# Reading a minibinder interface through its mutations

The target is an FkbM family methyltransferase from Pseudomonadota.

Target sequence: MSVIKKFSEFFSTAALHYRAYKILIRNKRSYLYTTAWMQSLAEGKPIDNSQNAIPWMNFNIVELLDQRLNKNLNLFEFGSGYSTYFYADRVKCVTSLEYDSHWYQLLKPQVAENVKLIFQQEDIDGDYCRVIVKQQQKFDVVVVDGRDRVNCIKQSFASLSEQGVILLDDSQRERYQEGIELAEAEGFRVLHMSGLKATGGRAHRTTILYRDGNCLGI

Starting minibinder: MADVKILSKEELMARAGDDAEKRHAVDRAYDADDDDDDLDARWLRFNAQKRFFGLGSDADELAFLRSRR

Predicted structure:
């Protein structure tokens, strides 16, 4: 490569980087601002433009849930956190399972009255993944974002309402593919949604496992 | 980034003790099966240790951001 070609490629690259900076960083209406990615980066936690907590999931899923969750739904989540507040504002009841006793104790006095917060120490194919079955009720939305996710999916099938869906976060991880396959064998259809999430720069995938006539209308 | 030490999950959990917010921050920063060389994973871990444990200077942060890897 000639010296002239090296200089030309350098300046072309620099010009491209400057255009990206102008479009994404200098433009306050860019996706990085409208999703509150910039604010979440500064705070180190997942928030929207009003400083409200959002799920630590890609922004496409956050937008879908913001549009489709409603006060007639019962939601179960494996893994409590910032998402618990987001769901509590949008659904009828949240049953939220946390495996860390310290996090559980911190959250317990803060959660809204429509949140049933449950502590269960994590294990593999034991009590943790079976907490949902022990509730002896049906759930419209099950969010798998904690430990032992394959077994959590497996145990969730019997606890879903007829309109129920399962959300699997970080579904790009190879070890979770068995859970998706189990759901397909149970007759669920699969929707992968990838996108940028708070504080990260790479795409992250959340998978929705659903049937026709589901509560999210997908 | 050569001089920035990112502590292990175990080291940070020991420093957190019973502090629920510190424990949660560490758990989230080490939640993924990310390669230790993954820049996004390393950024999350550095940011967590700086914000919650005071480990890392503003100079360390700037050096990290300049590394591009």
């Amino acid at each position: 490569m000639s010296v002239i070609k090296k200089f030309s490629e350098f300046f072309s690259t620099a010009a491209l980087h400057y255009r990206a900076y102008k479009i994404l960083i200098r433009n306050k209406r860019s996706y990085l601002y409208t999703t509150a990615w910039m604010q979440s980066l500064a705070e180190g936690k997942p928030i929207d433009n009003s400083q409200n907590a959002i799920p630590w999931m890609n922004f496409n899923i956050v937008e879908l849930l913001d549009q489709r969750l409603n006060k007639n739904l019962n939601l179960f989540e494996f893994g409590s956190g910032y998402s618990t507040y987001f769901y509590a504002d949008r659904v009828k009841c949240v049953t939220s399972l946390e495996y860390d006793s310290h996090w559980y104790q911190l959250l317990k006095p803060q959660v809204a009255e429509n949140v049933k917060l449950i502590f269960q120490q994590e294990d593999i194919d034991g009590d943790y993944c079976r907490v949902i079955v022990k509730q002896q009720q049906k759930f419209d939305v099950v969010v798998v974002d904690g430990r032992d996710r394959v077994n959590c999916i497996k145990q969730s099938f019997a606890s879903l309402s007829e309109q129920g869906v399962i959300l699997l976060d970080d579904s790009q991880r190879e070890r979770y593919q068995e859970g998706i396959e189990l759901a397909e064998a149970e007759g669920f259809r699969v929707l992968h949604m990838s996108g940028l999430k708070a504080t990260g720069g790479r795409a992250h995938r959340t998978t929705i496992l659903y049937r026709d006539g589901n509560c999210l209308g997908i | 980034m050569a001089d920035v030490k990112i502590l292990s999950k175990e080291e940070l959990m020991a420093r957190a003790g019973d502090d629920a917010e510190k424990r949660h921050a560490v758990d989230r920063a080490y939640d993924a099966d990310d390669d230790d060389d993954d820049l996004d994973a390393r950024w999350l871990r550095f940011n967590a240790q700086k914000r919650f444990f005071g480990l890392g200077s503003d100079a360390d942060e700037l050096a990290f951001l300049r590394s591009r890897r």

All structures and binding effects here are model predictions, and experiments might show something different.

## The binder's helices and connecting loops

Q: The starting design, our first baseline, has no reliable pose from which to read contacts. Would K9E, H24W and L44T, one in each of its first three helices, mature affinity?

A: No, predicted affinity erodes. The candidate also lacks a reliable pose, so contacts offer no explanation.

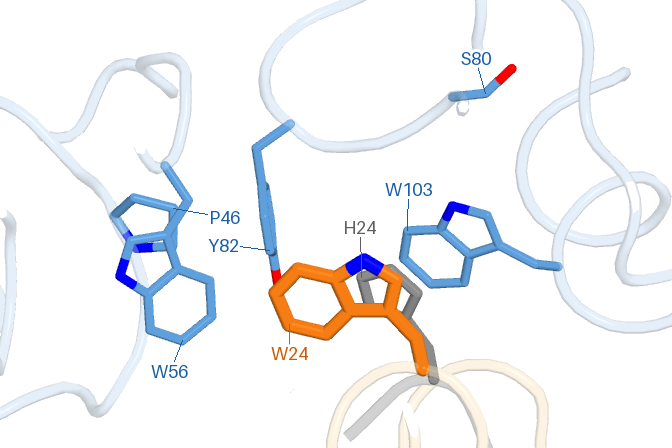
H24W near target Trp56, Tyr82 and Trp103, with the old side chain gray, the new one orange and target residues blue. Only one of the repeated predictions is pictured each time, with dashes for its possible hydrogen bonds; a bond that most other predictions lack is treated as absent in the text.

Q: What happens to binding with A32L, D33K and D34K, in the loop after binder helix 2, whose contacts are still unknown?

A: It likely goes down, and placement stays uncertain. Swapping acids for lysines may be unfavorable here, though no pose supports that guess.

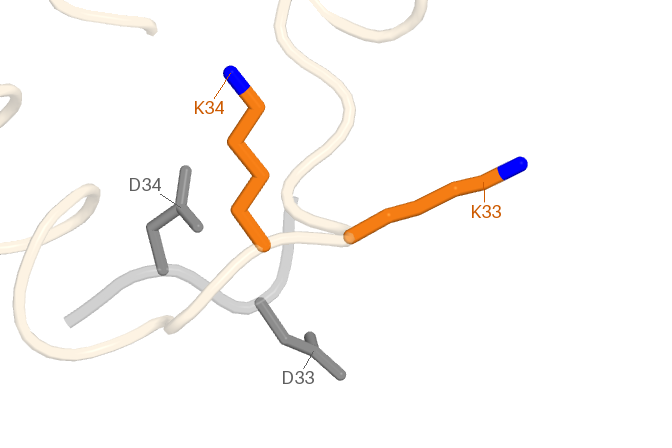
D33K and D34K, with the old binder laid onto the new pose and no target residue near enough to draw.

Q: Are A32T and D36E in that loop, plus S57D in a later one, expected to enhance or reduce affinity?

A: They are expected to enhance it, and this candidate becomes the baseline. A credible pose appears, but binder Thr32 only grazes target Arg173, while binder Glu36 and Asp57 make no lasting contact. That leaves the gain unexplained.

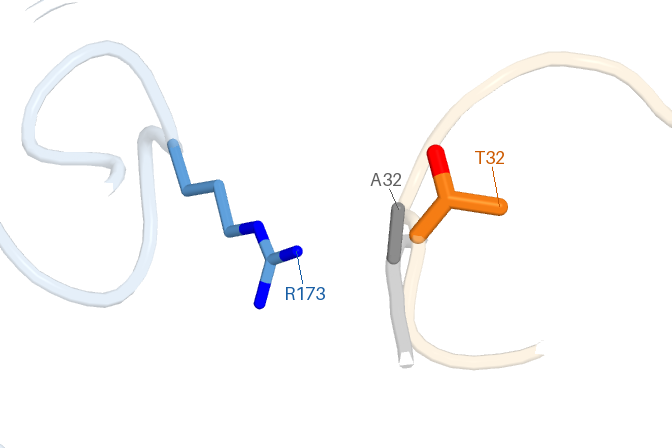
A32T beside target Arg173.

## Around the target's arginines and Thr199

Q: Binder Asp27, in helix 2, hydrogen-bonds to target Tyr99 and pairs with Arg147. In helix 3, binder Asp40 bonds to the backbone of target Gly201 and Arg202 and salt-bridges Arg202, while binder Phe52 brushes target Gly44. Would D27W, D40H and F52G mature affinity?

A: No, modelled affinity erodes and the pose becomes unreliable. Removing carboxylates that face arginines is a plausible cause, although glycine may also weaken the helix.

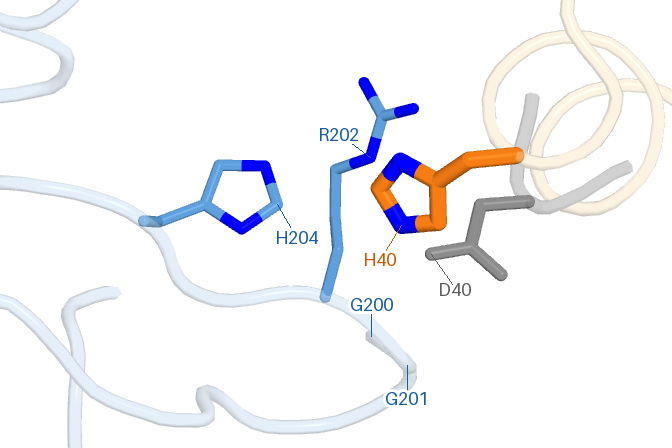
D40H beside target Gly200, Gly201, Arg202 and His204.

Q: Binder Leu44, in helix 3, lightly touches target Thr199. What happens to binding with L44N alone?

A: It likely stays put, so the baseline stands. Asparagine makes the same glancing contact, suggesting that leucine's hydrophobic bulk contributes little in this pose.

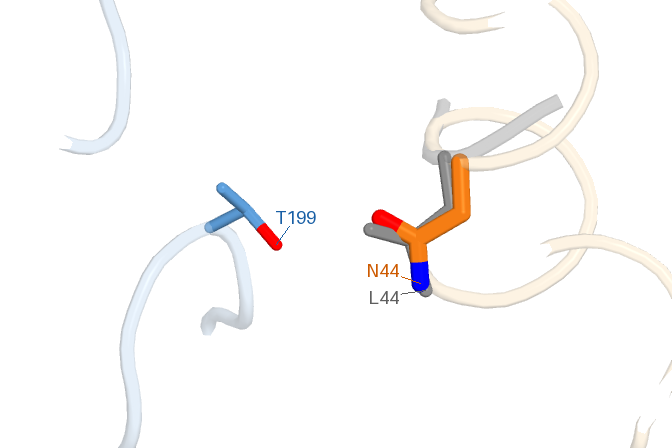
L44N beside target Thr199.

Q: In the loop, binder Asp31 salt-bridges target Arg147, Arg149 and Arg173, and its backbone bonds to Arg173. Is D31G, with D40S and L44A at the positions facing target Arg202 and Thr199, expected to enhance or reduce affinity?

A: It is expected to reduce it, leaving no dependable pose. Since position 44 tolerates asparagine, the missing acids are the likelier cause.

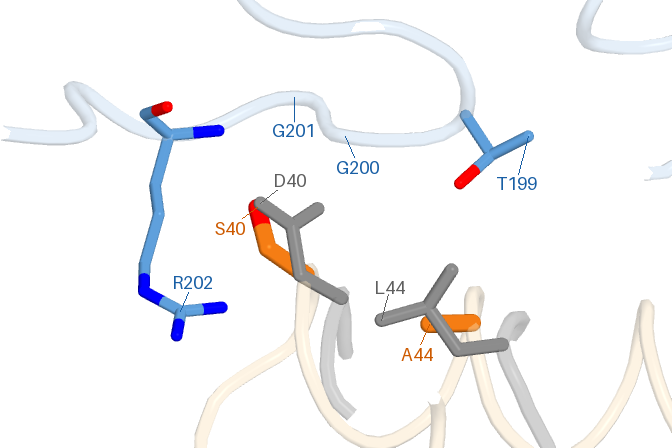
D40S and L44A near target Thr199, Gly201 and Arg202.

Q: Binder Arg28, in helix 2, rests on target Trp56, near the like charge of Lys197. Binder Asp33 lies against target Arg173 and pairs with Arg175. Would R28K and D33N, with D31T at the arginine cluster, mature affinity?

A: No, predicted affinity falls and the binder has no clear placement. Threonine and asparagine can hydrogen-bond, but probably cannot replace the attraction of negative charges.

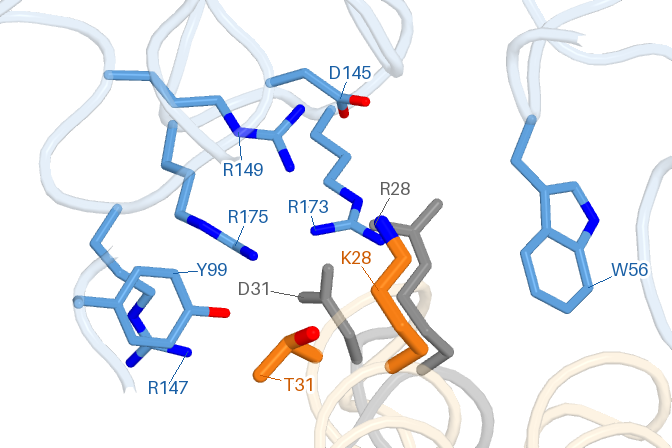
D31T and R28K near target Trp56, Arg147, Arg149 and Arg173.

Q: What happens to binding when D27M, D31Q and D33K replace binder aspartates that all pair with target arginines?

A: It likely goes down, with no trustworthy pose. The mutations remove negative charge and add a lysine, which this positive patch probably repels.

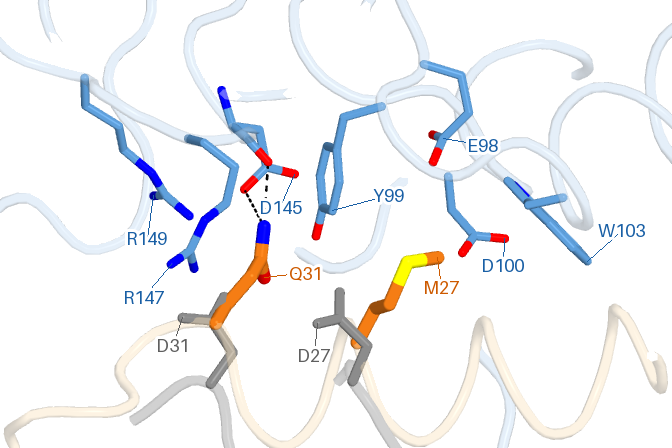
D31Q and D27M near target Tyr99, Arg147 and Arg149.

Q: Binder Glu21, in helix 2, skims target Trp103 and Leu106, and binder Asp34, in the loop, pairs with target Arg202. Are E21R and D34M, with D31E at the arginine cluster, expected to enhance or reduce affinity?

A: They are expected to reduce it, and the pose is uncertain. Glutamate keeps the charge at position 31 but may be too long. Either accompanying mutation could also be responsible.

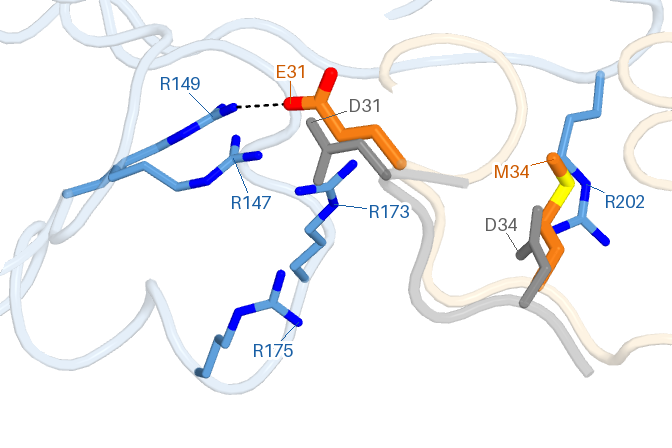
D31E and D34M near target Arg147, Arg149, Arg173 and Arg202.

Q: Would D34P alone, replacing that same partner of target Arg202, mature affinity?

A: Yes, predicted affinity matures, and this becomes the baseline. Proline has no steady target contact, but binder Asp33 now packs against target Arg175, while binder Glu36 bonds to target Gln172 and leans on Arg173. Proline restricts the backbone, so it may hold its neighbors in useful positions, outweighing the lost salt bridge.

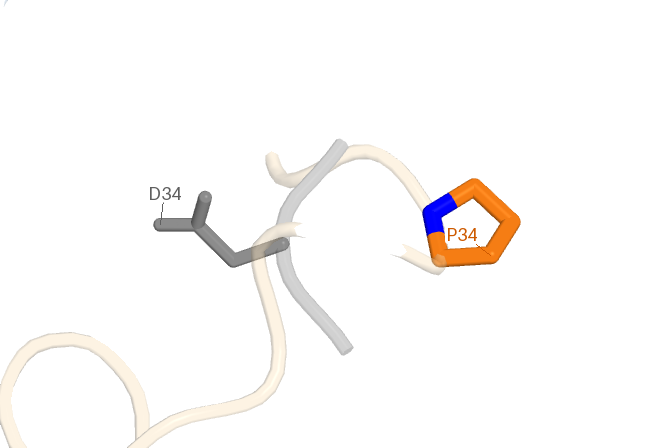
D34P, with the old binder laid onto the new pose and no target residue near enough to draw.

## Helices 2 and 3 and the target's aromatic residues

Q: Binder Glu21 now lies against target Leu106, binder Leu44 against target Trp56, and binder Asn47, in helix 3, just reaches target Gly44. What happens to binding with E21V, L44N and N47D?

A: It likely goes up, and all three are carried forward. Binder Asn44 bonds to the backbone of target Thr199. Binder Val21 grazes target Trp103 and Leu106, binder Asp47 still brushes target Gly44, and binder Trp43 loses its packing on target Leu41. The new bond may help, but L44N was neutral earlier, so it cannot take sole credit.

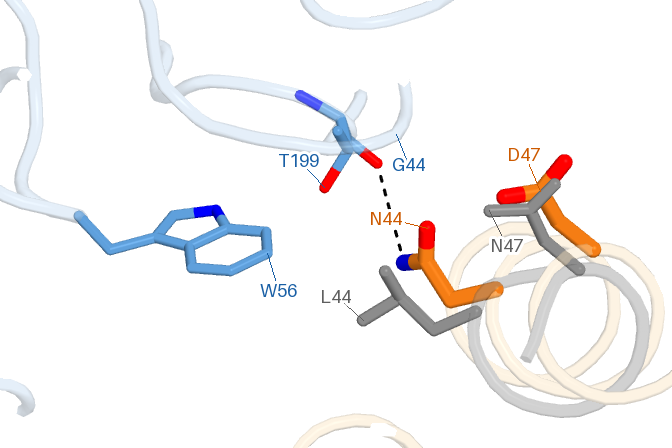
L44N and N47D near target Gly44, Trp56 and Thr199.

Q: Binder His24, in helix 2, packs against target Trp103, while binder Leu39, in helix 3, has no steady contact. Are H24Y and L39F expected to enhance or reduce affinity?

A: They are expected to enhance it, and both join the baseline. Binder Tyr24 reaches target Tyr82 as well as Trp103, and binder Ala20 also settles against Trp103. Binder Phe39 makes no lasting contact. The larger ring at 24 may fill the aromatic patch better, though its effect is not isolated.

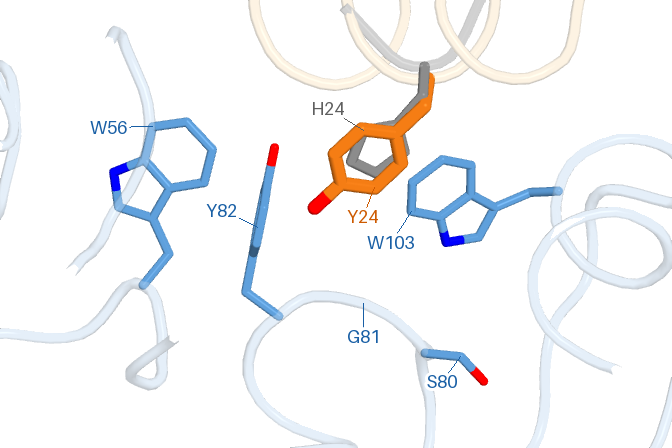
H24Y near target Trp56, Tyr82 and Trp103.

Q: Binder Ala20, in helix 2, nestles against target His102, Trp103 and Leu106. Binder Tyr24 meets target Tyr82 and Trp103, and binder Asn44 bonds to target Thr199. Would A20L, Y24F and N44K mature affinity?

A: No, predicted affinity erodes sharply, and no reliable pose remains. Leucine may crowd alanine's snug site, and lysine may disrupt the bonds to Thr199. The lost tyrosine hydroxyl cannot be judged separately.

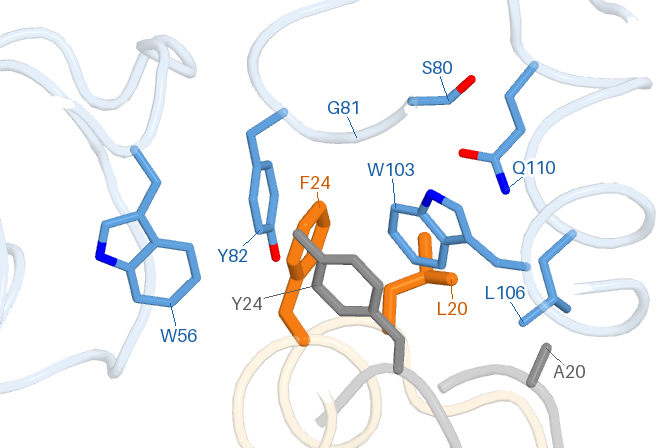
Y24F and A20L near target Tyr82, Trp103 and Leu106.

## The charged contacts along helix 2 and the loop

Q: Binder Arg23, in helix 2, pairs with target Asp100 and both bonds to and packs against His102. Binder Glu36 engages target Gln172, Arg173 and Arg202, and binder Asp47 brushes target Gly44. What happens to binding with R23K, E36Q and D47N?

A: It likely drops steeply, with no dependable pose. These mutations look conservative, but lysine lacks arginine's flat, hydrogen-bonding tip, and both amides give up negative charge. Any of them could matter.

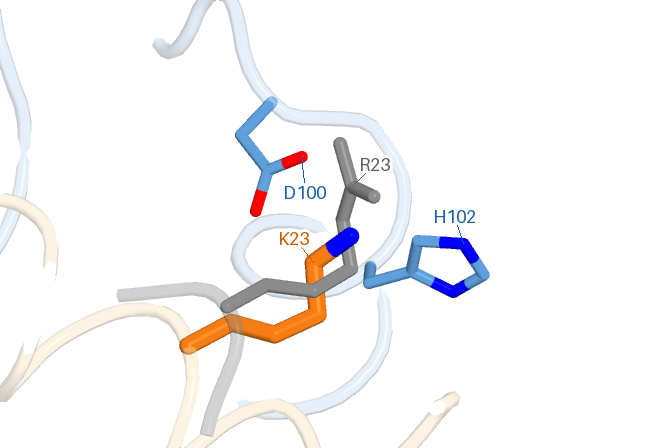
R23K beside target Asp100 and His102.

Q: Binder Tyr24 sits on the aromatic patch, while in the loop binder Asp33 pairs with target Arg175 and binder Asp38 with target Arg202. Are Y24I, D33L and D38L expected to enhance or reduce affinity?

A: They are expected to reduce it greatly, and placement becomes uncertain. Aliphatic side chains presumably replace neither the ring packing nor the salt bridges.

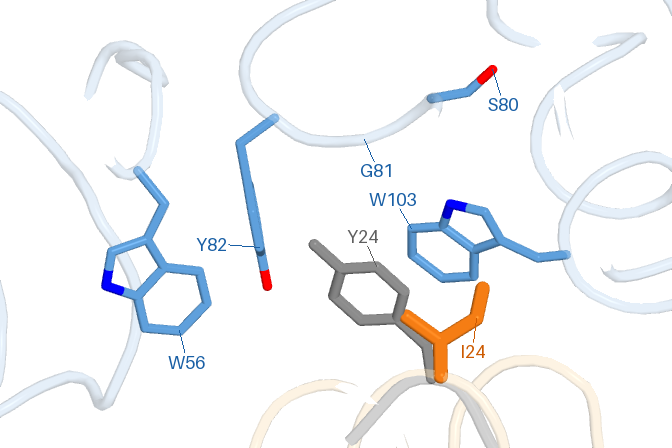
Y24I near target Tyr82 and Trp103, with the variant laid onto the earlier design's pose.

Q: Binder Asp33 packs against target Arg173 and Arg175 and salt-bridges the latter. Would D33N alone mature affinity?

A: No, computed affinity erodes. Asparagine still touches Arg173 and hydrogen-bonds to Arg175, but the salt bridge is gone. With nearly the same shape retained, this is the clearest sign that the charge itself matters.

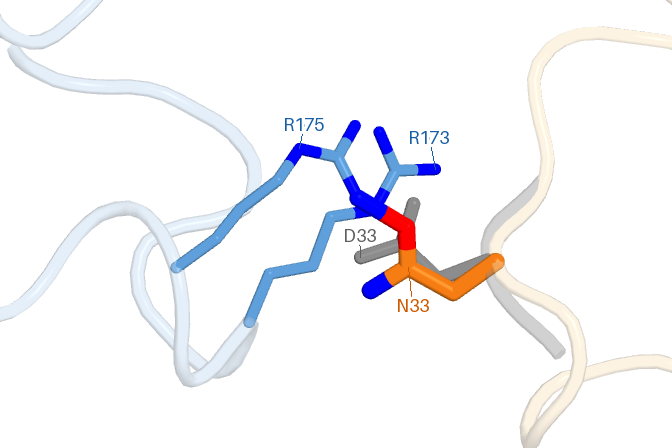
D33N beside target Arg173 and Arg175.

Q: Binder Tyr24 contacts target Tyr82 and Trp103, binder Glu36 contacts target Gln172, Arg173 and Arg202, and binder Ala59, in helix 4, has no steady partner. What happens to binding with Y24H, E36D and A59L?

A: It likely stays put, so the baseline is kept. Binder His24 touches only target Trp103, which binder Ala20 no longer packs against. Binder Asp36 loses target Gln172 but salt-bridges Arg173 and Arg202, and binder Leu59 gains no partner. Binder Arg28 is also no longer close to target Lys197. These changes may offset one another, or each may be small.

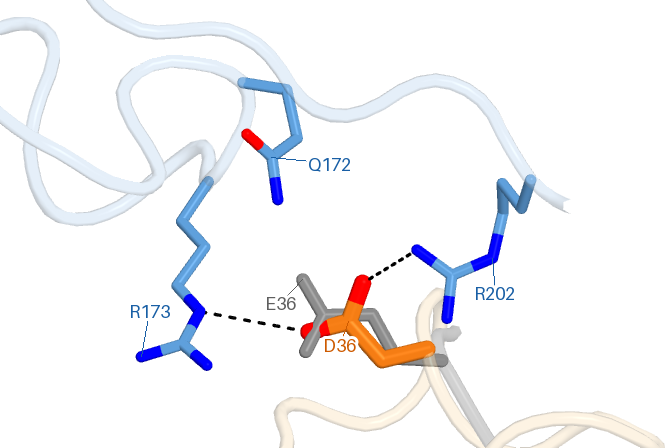
E36D near target Gln172, Arg173 and Arg202.

## Helix 3 and the binder's outer loops

Q: Binder Phe52, in helix 3, and the binder's loop residues Gly56 and Arg68 currently make no steady target contact. Are F52Y, G56L and R68P expected to enhance or reduce affinity?

A: They are expected to enhance it, and all are kept. Binder Tyr52 just reaches target Gly44, binder Leu56 and Pro68 gain no partners, and binder Asp40 now packs against target Gly201. Such modest changes do not clearly explain the gain.

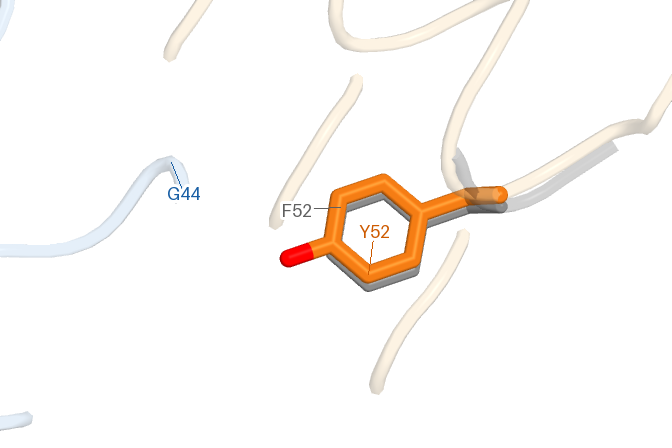
F52Y beside target Gly44.

## The whole interface

That last candidate is the best overall, with a confidently modelled interface and far better predicted binding than the start. It carries E21V, H24Y, A32T, D34P, D36E, L39F, L44N, N47D, F52Y, G56L, S57D and R68P.

Final minibinder: MADVKILSKEELMARAGDDAVKRYAVDRAYDTDPDEDDFDARWNRFDAQKRYFGLLDDADELAFLRSPR

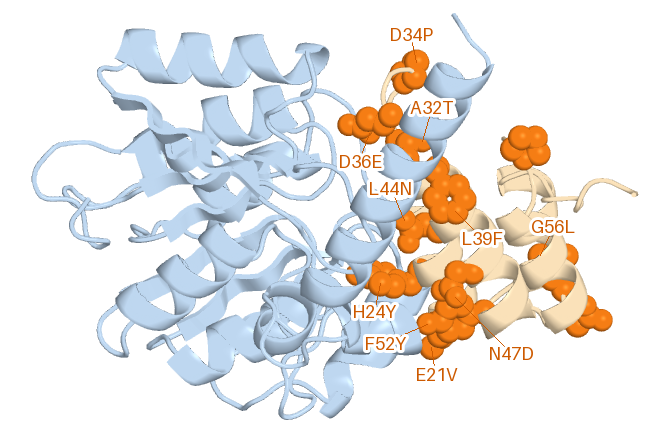
The final complex, with the target pale blue, the binder pale orange and side chains that differ from the start as orange spheres.

Above all, the predictions favor acids facing the target's arginines: binder Asp27 at Arg147, Asp31 at Arg149 and Arg173, Asp33 at Arg173 and Arg175, and Asp38 at Arg202. Either acid seems workable at binder position 36, and binder Asp40 bonds to the backbone of target Gly201 and Arg202. Position 34 is the exception, where proline does better than aspartate.

On binder helix 2, they favor a small residue at 20, arginine at 23 for target Asp100 and His102, and tyrosine or histidine at 24 against target Trp103. On helix 3, asparagine at 44 suits target Thr199.

They disfavor neutralizing or reversing the arginine-facing acids that remain, and give no support to a bulkier residue at 20, an aliphatic one at 24 or lysine at 23 or 44. Among these warnings, only the one for Asp33 rests on a mutation tested alone.